The target was an acyl-CoA-binding protein from Cymbomonas tetramitiformis, one of a family of small helical proteins that carry acyl-CoA esters. The site spanned several helices and their adjoining loops, and the binder was a nanobody (VHH) of 116 residues.

Target sequence: MTSIQEEFDKACQDAKKLPSSLPNEDRLYFYSHFKQATEGDISAPRPGMLDFTGKAKWDAWNQLKGMDKNDAMTKYLEKFRPMKDSCTE

Starting nanobody: EVQLVESGGGLVQAGGSLRLSCAASGSISGGNLMGWYRQAPGKQRVVVASITSGGITIYSNSVKGRFTISRDNAKNTVYLQMNSLKPEDTAVYYCWLSELFTDDYWGQGTQVTVSS

Predicted starting complex, target first:
């Protein structure tokens, strides 16, 4: 029986192989839920003006504040499963 | 996983120039931001310049007009041309790559020393 944790860990590895055409919104969805699932609520300050990718990542993670780690893991998997075949590239 | 390797640092007299290079290898996704941070002795690491994969550049006020960032997407390499160097530019310069999918990547740093 594969645990949700084991499936999550494999999905995170496989998601690195998603195509370069993946929209920024989906990249941020995976990033934020990964951070919420592994570290919980964001505690770092919002990055400054020259780090706009960092600001986008901070904002996406901050929106999940309070979400349970297992729920974040589940939402990551729900997003990834329909995209699994796109990793063949 | 991405690896960043800096080169081009060294000792130079005030008013001189140096060119830093940073080659990125590994699984690099599109839509990334590359750039340079620096850390002077006893100070916090601060951003110097960044450049998008599309070529949009951003500079800190302390280096505008003196430093130029560029990149070669075919080689996954970013460059920092540093002109009109001042002693206050003395620092360890770190190559940096940020993308929306993962935490940031950092090089090991290259020392730049500007003597008066």
């Amino acid at each position: 029986m594969t645990s949700i944790q084991e499936e999550f860990d494999k999905a995170c590895q496989d998601a690195k192989k998603l195509p370069s055409s993946l929209p920024n919104e989906d990249r941020l969805y995976f990033y934020s839920h990964f951070k919420q699932a592994t570290e919980g609520d964001i505690s770092a300050p919002r990055p400054g003006m020259l780090d706009f990718t960092g600001k986008a990542k901070w904002d996406a993670w901050n929106q999940l504040k309070g979400m349970d780690k297992n729920d974040a893991m589940t939402k990551y998997l729900e997003k990834f499963r329909p995209m699994k075949d796109s990793c063949t590239e | 996983e991405v690896q960043l390797v800096e080169s081009g640092g060294g000792l130079v007299q005030a008013g001189g120039s140096l060119r830093l290079s940073c080659a990125a290898s590994g699984s690099i996704s599109g839509g990334n931001l590359m750039g340079w941070y620096r850390q002077a002795p006893g100070k916090q690491r601060v951003v110097v310049a960044s450049i998008t994969s599309g070529g949009i550049t951003i500079y800190s006020n302390s280096v505008k007009g003196r430093f130029t960032i560029s990149r070669d997407n075919a080689k996954n390499t970013v460059y920092l041309q540093m002109n009109s160097l001042k002693p206050e530019d003395t620092a360890v310069y770190y190559c940096w790559l940020s993308e929306l999918f993962t935490d940031d990547y950092w090089g090991q740093g290259t020392q730049v020393t500007v003597s008066s």

All structures and binding outcomes here were predicted by computation, and none was measured. Residues are numbered sequentially along each chain, without an antibody numbering scheme.

In the starting model, the nanobody's CDR3 lay against the helices. Its L100 and F101 packed around target A15, R27, L28 and F30, while its D103 and D104 formed salt bridges with target K35 and K57, respectively. Binder L33, V47, T52 and I58 covered a second patch, made of target L50, F52 and T53. This design was the first baseline, meaning the best design so far, from which each variant was made and against which it was judged.

## Variant 1

The first variant combined L33→R, S98→Y and L100→S. In CDR1, L33 had rested on target F52 and T53. In CDR3, S98 had hydrogen-bonded to target T53, and L100 had packed against target N24, R27, L28 and T53.

Predicted binding was greatly reduced, and the baseline stayed. The nanobody could not be placed reliably, so its new contacts were unknown. Losing two hydrophobic side chains and putting a bulky ring in place of a small serine could each have contributed.

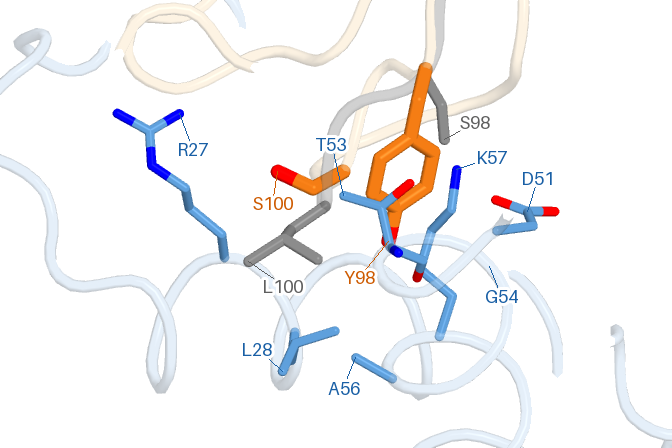
L100→S and S98→Y, with the variant laid onto the baseline pose, showing old side chains in gray, new ones in orange and target residues, including R27, L28, T53 and K57, in blue. Only one of the repeated predictions is pictured each time, with dashes for its possible hydrogen bonds; the discussion ignores those that don't recur across predictions.

## Variant 2

I58→R replaced a CDR2 residue that lay against target L50 and F52, and S98→L removed the hydroxyl that bonded to target T53.

The pair was predicted to be strongly deleterious and was dropped. No dependable pose emerged. Leucine cannot make serine's side-chain hydrogen bond, and arginine would bring a charge to a nonpolar patch, so either was a plausible cause.

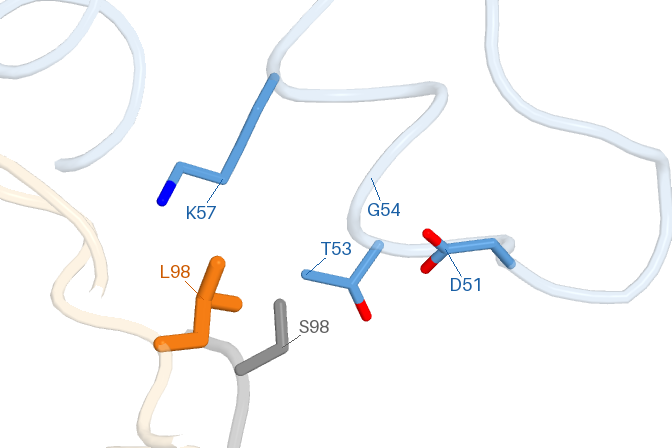
S98→L beside target D51, T53, G54 and K57.

## Variant 3

This variant carried L33→Q and F101→M. Binder L33 had contacted target F52 and T53, and the F101 ring had packed against target A15, K16, R27 and F30.

Predicted binding improved, and both mutations entered the baseline. Q33 hydrogen-bonded to the backbone of target L50, F52 and T53, and to the T53 side chain. M101 kept the packing on target A15, R27 and F30 but not K16, and binder T52 lost its contact with target F52. The new hydrogen bonds may have helped, or flexible methionine may have fitted the helical surface better than a rigid ring; the two effects could not be separated.

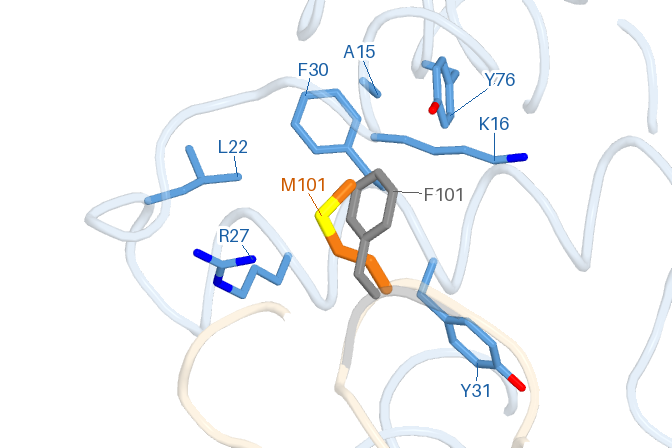
F101→M among target residues including A15, K16, R27 and F30.

## Variant 4

S29→P changed a CDR1 residue that only grazed target R27. D103→S changed a much more engaged one, which hydrogen-bonded to target Y31 and both packed against and formed a salt bridge with target K35, though it sat near the like-charged target E39.

The result was a large reduction in predicted binding, and neither mutation was kept. P29 made no consistent contact, and S103 only brushed target Y31, K35 and K57. Loss of the aspartate's charge and reach was the likeliest explanation, although proline could also have distorted CDR1.

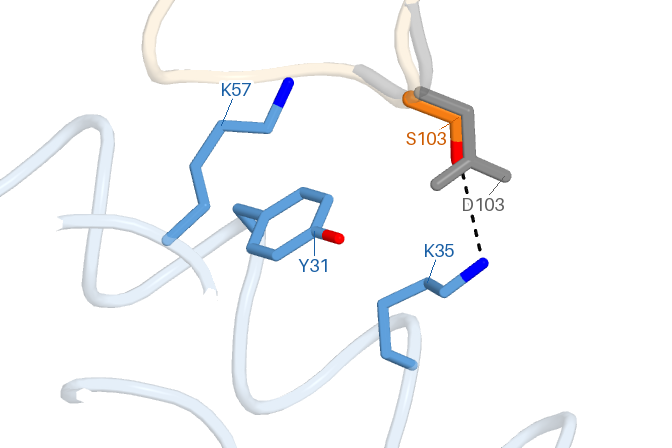
D103→S with target Y31, K35 and K57.

## Variant 5

Three mutations came together: T52→S, E99→D and D103→L. Binder T52 no longer had a stable contact, E99 made a backbone hydrogen bond to target K57, and D103 engaged target Y31 and K35.

Predicted binding fell sharply, leaving the baseline as it was. The model gave no trustworthy pose. Leucine can replace neither the salt bridge nor the hydrogen bond of D103, which made it a likelier cause than the two conservative changes.

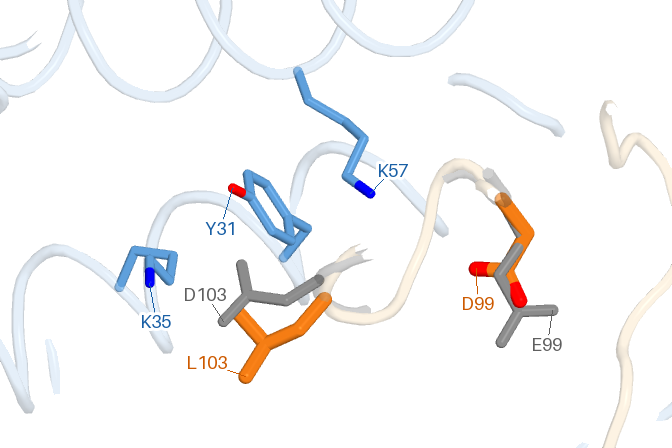
D103→L and E99→D near target Y31, K35 and K57.

## Variant 6

CDR1 received G30→R, N32→D and the reversion Q33→L. G30 had made glancing contact with target N24 and R27, as had N32 with target T53. Q33 had supplied the hydrogen bonds to target L50, F52 and T53.

The set was predicted to be beneficial and became the baseline. R30 packed against target S20 and R27 and hydrogen-bonded to target N24, despite sharing a positive charge with R27. D32 still only skimmed target T53, and L33 packed on target D51, F52 and T53. The longer reach at position 30 was a plausible source of the gain, though it was not isolated. The glutamine's hydrogen bonds were evidently dispensable in this setting.

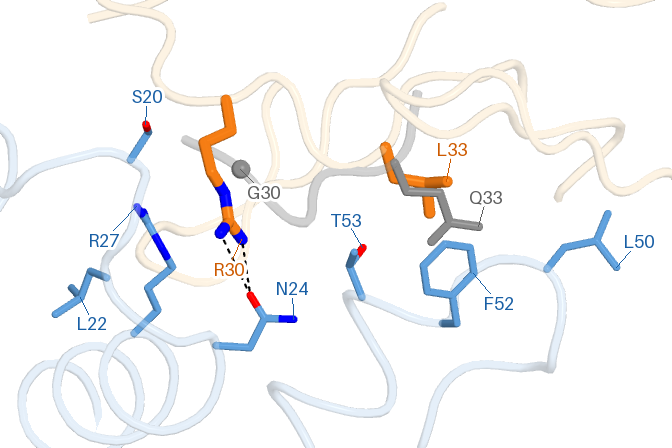
Q33→L and G30→R with target residues including S20, N24, R27, F52 and T53.

## Variant 7

R30→S shortened the side chain that reached target S20, N24 and R27, while I58→M altered the one resting on target L50 and F52.

Predicted binding was essentially unchanged, so the baseline kept R30 and I58. S30 hydrogen-bonded to the backbone of target S20, M58 retained the isoleucine's partners, and binder framework Y37 gained a hydrogen bond to target D51. These contacts may have offset those lost with the arginine.

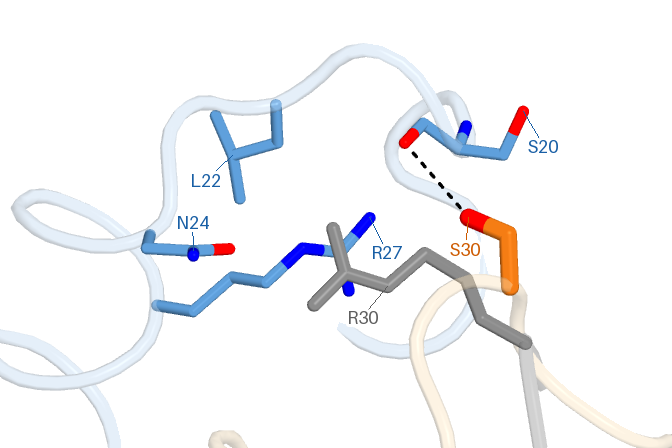
R30→S beside target S20, L22, N24 and R27.

## Variant 8

The mutations were R30→Y, L100→M and D103→H. In the baseline, R30 contacted target S20, N24 and R27, L100 lay on target N24, L28 and T53, and D103 bonded to target Y31 and K35.

Together they were predicted to be highly deleterious and were discarded. Without a reliable pose, no new contacts could be read. Histidine lacks the negative charge that paired with target K35, consistent with earlier losses at position 103, but the other mutations may have added to the effect.

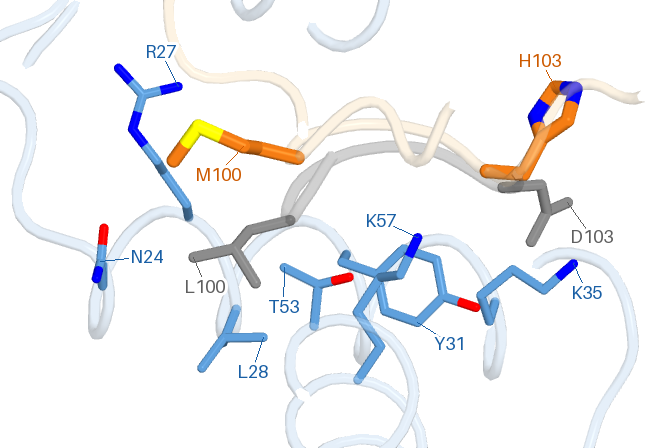
L100→M and D103→H, with the variant superposed on the baseline pose, near target N24, L28, Y31, K35 and T53.

## Variant 9

S50→Y replaced a CDR2 serine that hydrogen-bonded to the backbone of target L50. It came with L100→I, at the contact with target N24, L28 and T53, and D103→N, at the contact with target Y31 and K35.

Predicted binding was much reduced, and the baseline held. The pose was too uncertain to interpret. Asparagine keeps roughly the shape of aspartate without its charge, again suggesting a role for the salt bridge, although tyrosine's bulk or isoleucine's branching could also have interfered.

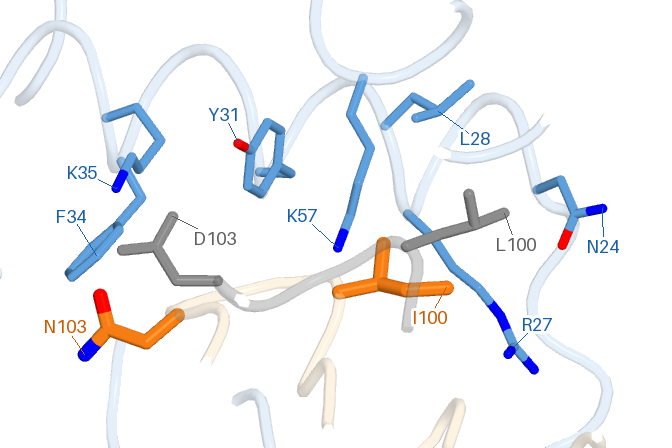
L100→I and D103→N with target residues including N24, L28, Y31 and K35.

## Variant 10

Both G54→S and I58→A lay in CDR2. Binder G54 had no persistent contact, whereas I58 packed against target L50 and F52.

This pair improved predicted binding and was carried forward. S54 remained out of steady contact, A58 packed only on target F52, and the hydrogen bond from binder Y37 to target D51 appeared. A smaller residue at 58 may have let the target loop settle better against the nanobody. However, the same Y37 bond had appeared in the neutral variant 7, so the contacts did not fully explain the gain.

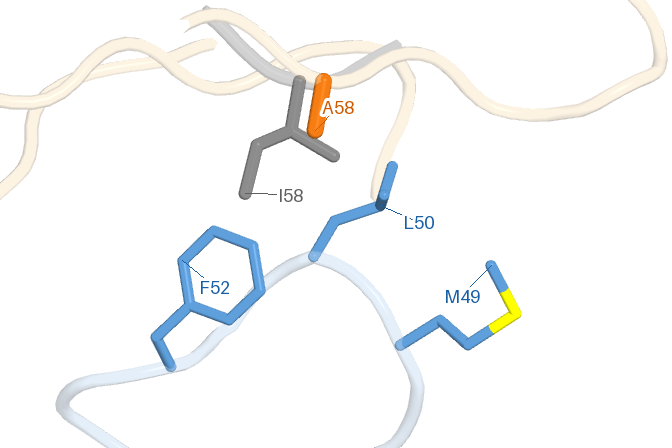
I58→A beside target M49, L50 and F52.

## Variant 11

W96→N and S98→L changed the start of CDR3. W96 had packed against target D51, and S98 by now hydrogen-bonded to both T53 and K57 of the target.

A steep drop in predicted binding followed, and the variant was set aside. It had no well-defined pose. Like the earlier replacements of S98, this one put a larger side chain where a small hydrogen-bonding one probably fitted closely. Losing the tryptophan's broad surface may also have mattered.

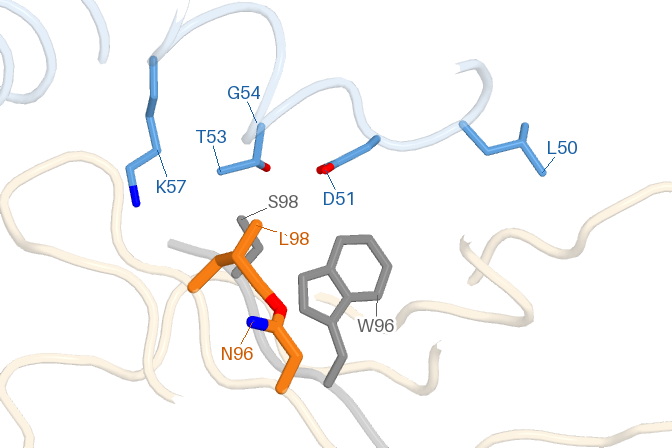
S98→L and W96→N near target L50, D51, T53 and K57.

## Variant 12

R30→E reversed the charge of the residue contacting target S20, N24 and R27. Y59→W enlarged a CDR2 residue that only brushed target L50.

The combination was predicted to be strongly deleterious and was not retained. E30 had no stable contact, W59 remained marginal against target L50, and binder A58 gained packing on that leucine. Glutamate might have been expected to pair with target R27, but no such pairing formed. Leaving position 30 without a partner probably contributed, though a cost from the tryptophan could not be excluded.

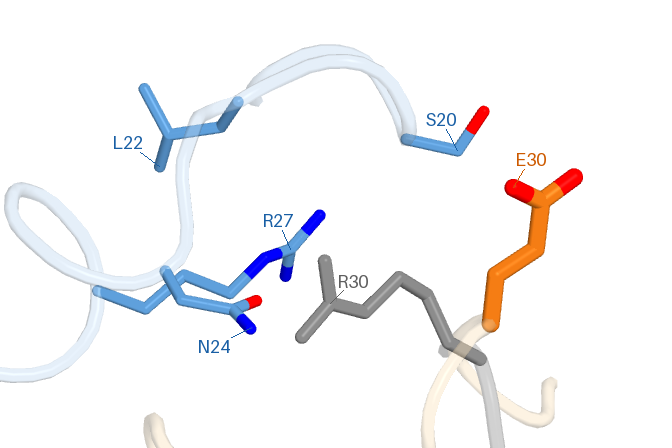
R30→E with target S20, L22, N24 and R27.

## Variant 13

This variant combined A58→E, L100→D and M101→W. All three old residues made packing contacts: A58 with target F52, L100 with target N24, L28 and T53, and M101 with target A15, R27 and F30.

Predicted binding was severely reduced, and the baseline stood. The model could not settle on a placement. Burying carboxylates against nonpolar groups is generally costly, and tryptophan may have been too large for a position that had accepted phenylalanine and methionine.

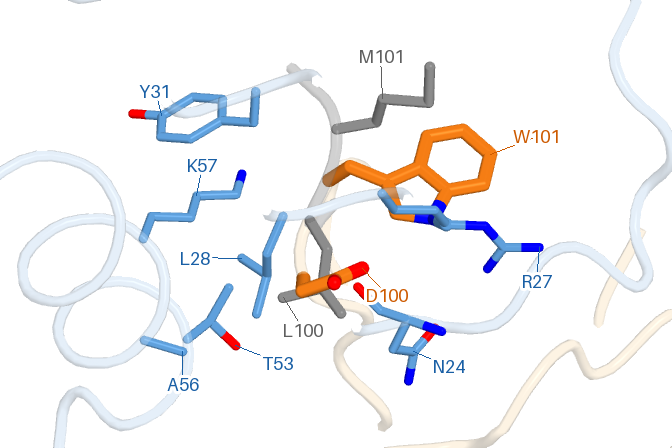
M101→W and L100→D among target residues including N24, R27, L28 and Y31.

## Variant 14

Two phenylalanines were introduced, by D32→F and S50→F. Binder D32 had lightly touched target T53, and S50 had bonded to the backbone of target L50.

The mutations were predicted to be deleterious, and neither was adopted. F32 found no steady partner, while F50 packed on target L50 and D51 in place of the hydrogen bond. Binder R30 also lost its packing on target S20 and R27 and its bond to N24. The rings may have shifted CDR1 or the whole nanobody, costing more than the added packing returned.

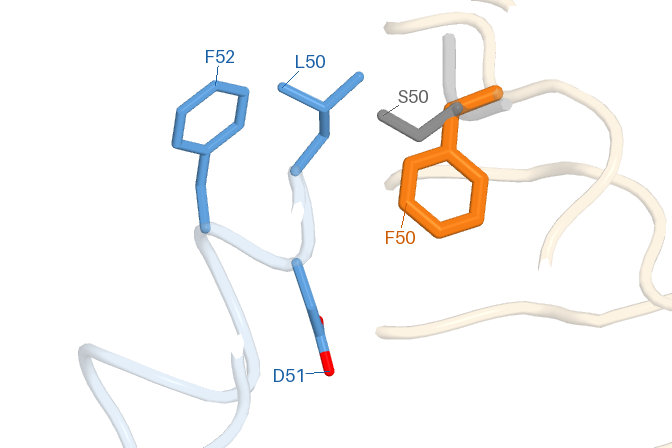
S50→F against target L50, D51 and F52.

## Variant 15

R30→S, W96→N and T102→Q were made together. R30 had reached target S20, N24 and R27, W96 had rested on target D51, and T102 had made a backbone hydrogen bond to target K57.

Predicted binding dropped markedly, so the baseline remained. S30 only grazed target S20, N96 made no lasting contact, and binder S98 lost its bond to target K57. Q102 kept the backbone bond. Because serine at 30 had been tolerated in variant 7, removal of W96 seemed the most likely cause, perhaps by loosening CDR3.

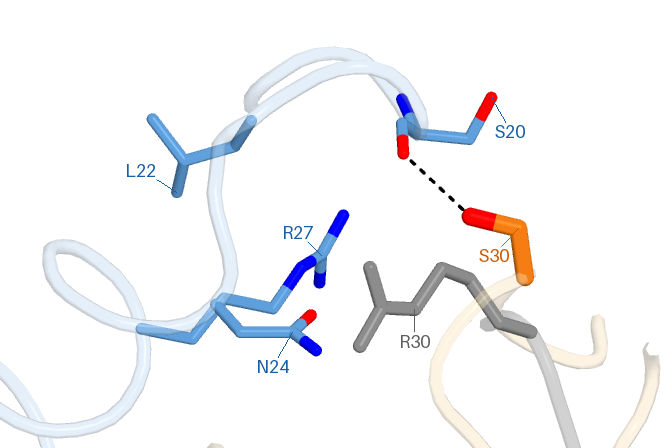
R30→S near target S20, L22, N24 and R27.

## Variant 16

The mutations were Y59→F, L100→R and M101→S. Y59 had skimmed target L50, L100 had packed on target N24, L28 and T53, and M101 on target A15, R27 and F30.

Predicted binding was reduced, and the variant was not kept. F59 stayed peripheral, and R100 preserved the leucine's packing partners, presumably through its aliphatic stem. S101 made only faint contact with target R27 and Y31, and binder Y37 lost its bond to target D51. The missing methionine packing was a reasonable explanation, though not an isolated one.

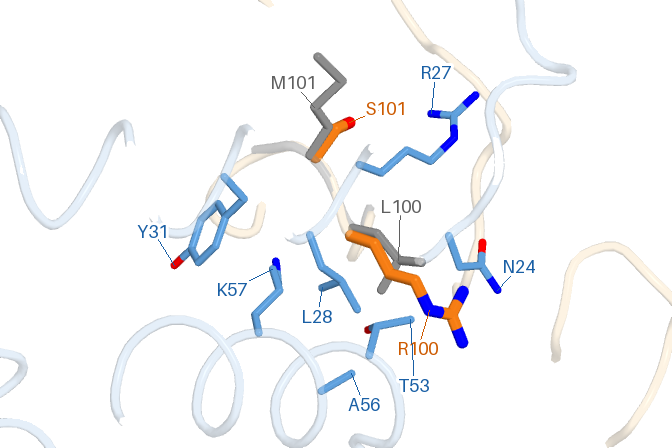
L100→R and M101→S with target residues including N24, R27, L28, Y31 and T53.

## Final design

The best design was variant 10, which differed from the start by G30→R, N32→D, G54→S, I58→A and F101→M. Its predicted binding was greatly improved over the starting nanobody, and its interface was modelled with moderate confidence.

Final sequence: EVQLVESGGGLVQAGGSLRLSCAASGSISRGDLMGWYRQAPGKQRVVVASITSSGITAYSNSVKGRFTISRDNAKNTVYLQMNSLKPEDTAVYYCWLSELMTDDYWGQGTQVTVSS

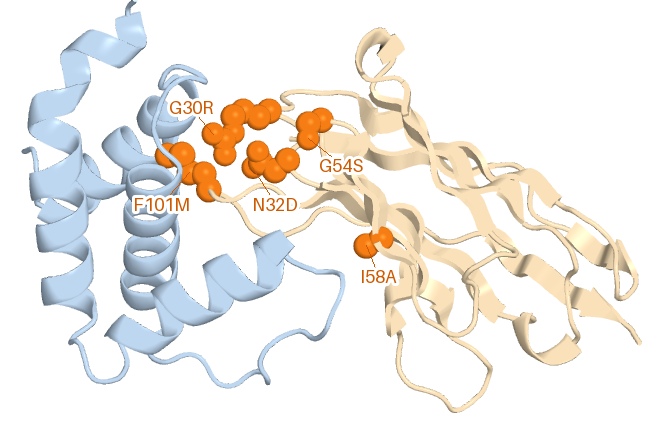
The whole final complex, with the target in pale blue, the binder in pale orange and side chains that differ from the start as orange spheres.

## What the predictions favored

Every variant carried several mutations, so preferences at single positions remained inferences. CDR3 carried much of the interface, and the most consistent signal was for aspartate at 103, facing target Y31 and K35: every variant that replaced it had much lower predicted binding. Target K57 was held by binder D104, S98 and backbone bonds from E99 and T102. Around this polar core, the predictions favored a small serine at 98, tryptophan at 96, and hydrophobic side chains such as leucine at 100 and methionine at 101.

Against target L50 to T53, they favored leucine or glutamine at binder position 33, hydrogen-bonding S50 and a small residue at 58, supported by framework Y37 and V47. Near target S20 and N24, binder position 30 suited arginine, with serine tolerated in one setting. The changes to avoid, by these predictions, were losing the charge at 103, adding bulk at 50 or 98, cutting 96 or 101 down to small polar residues, placing acids at 30 or 100, and putting a charge at 58.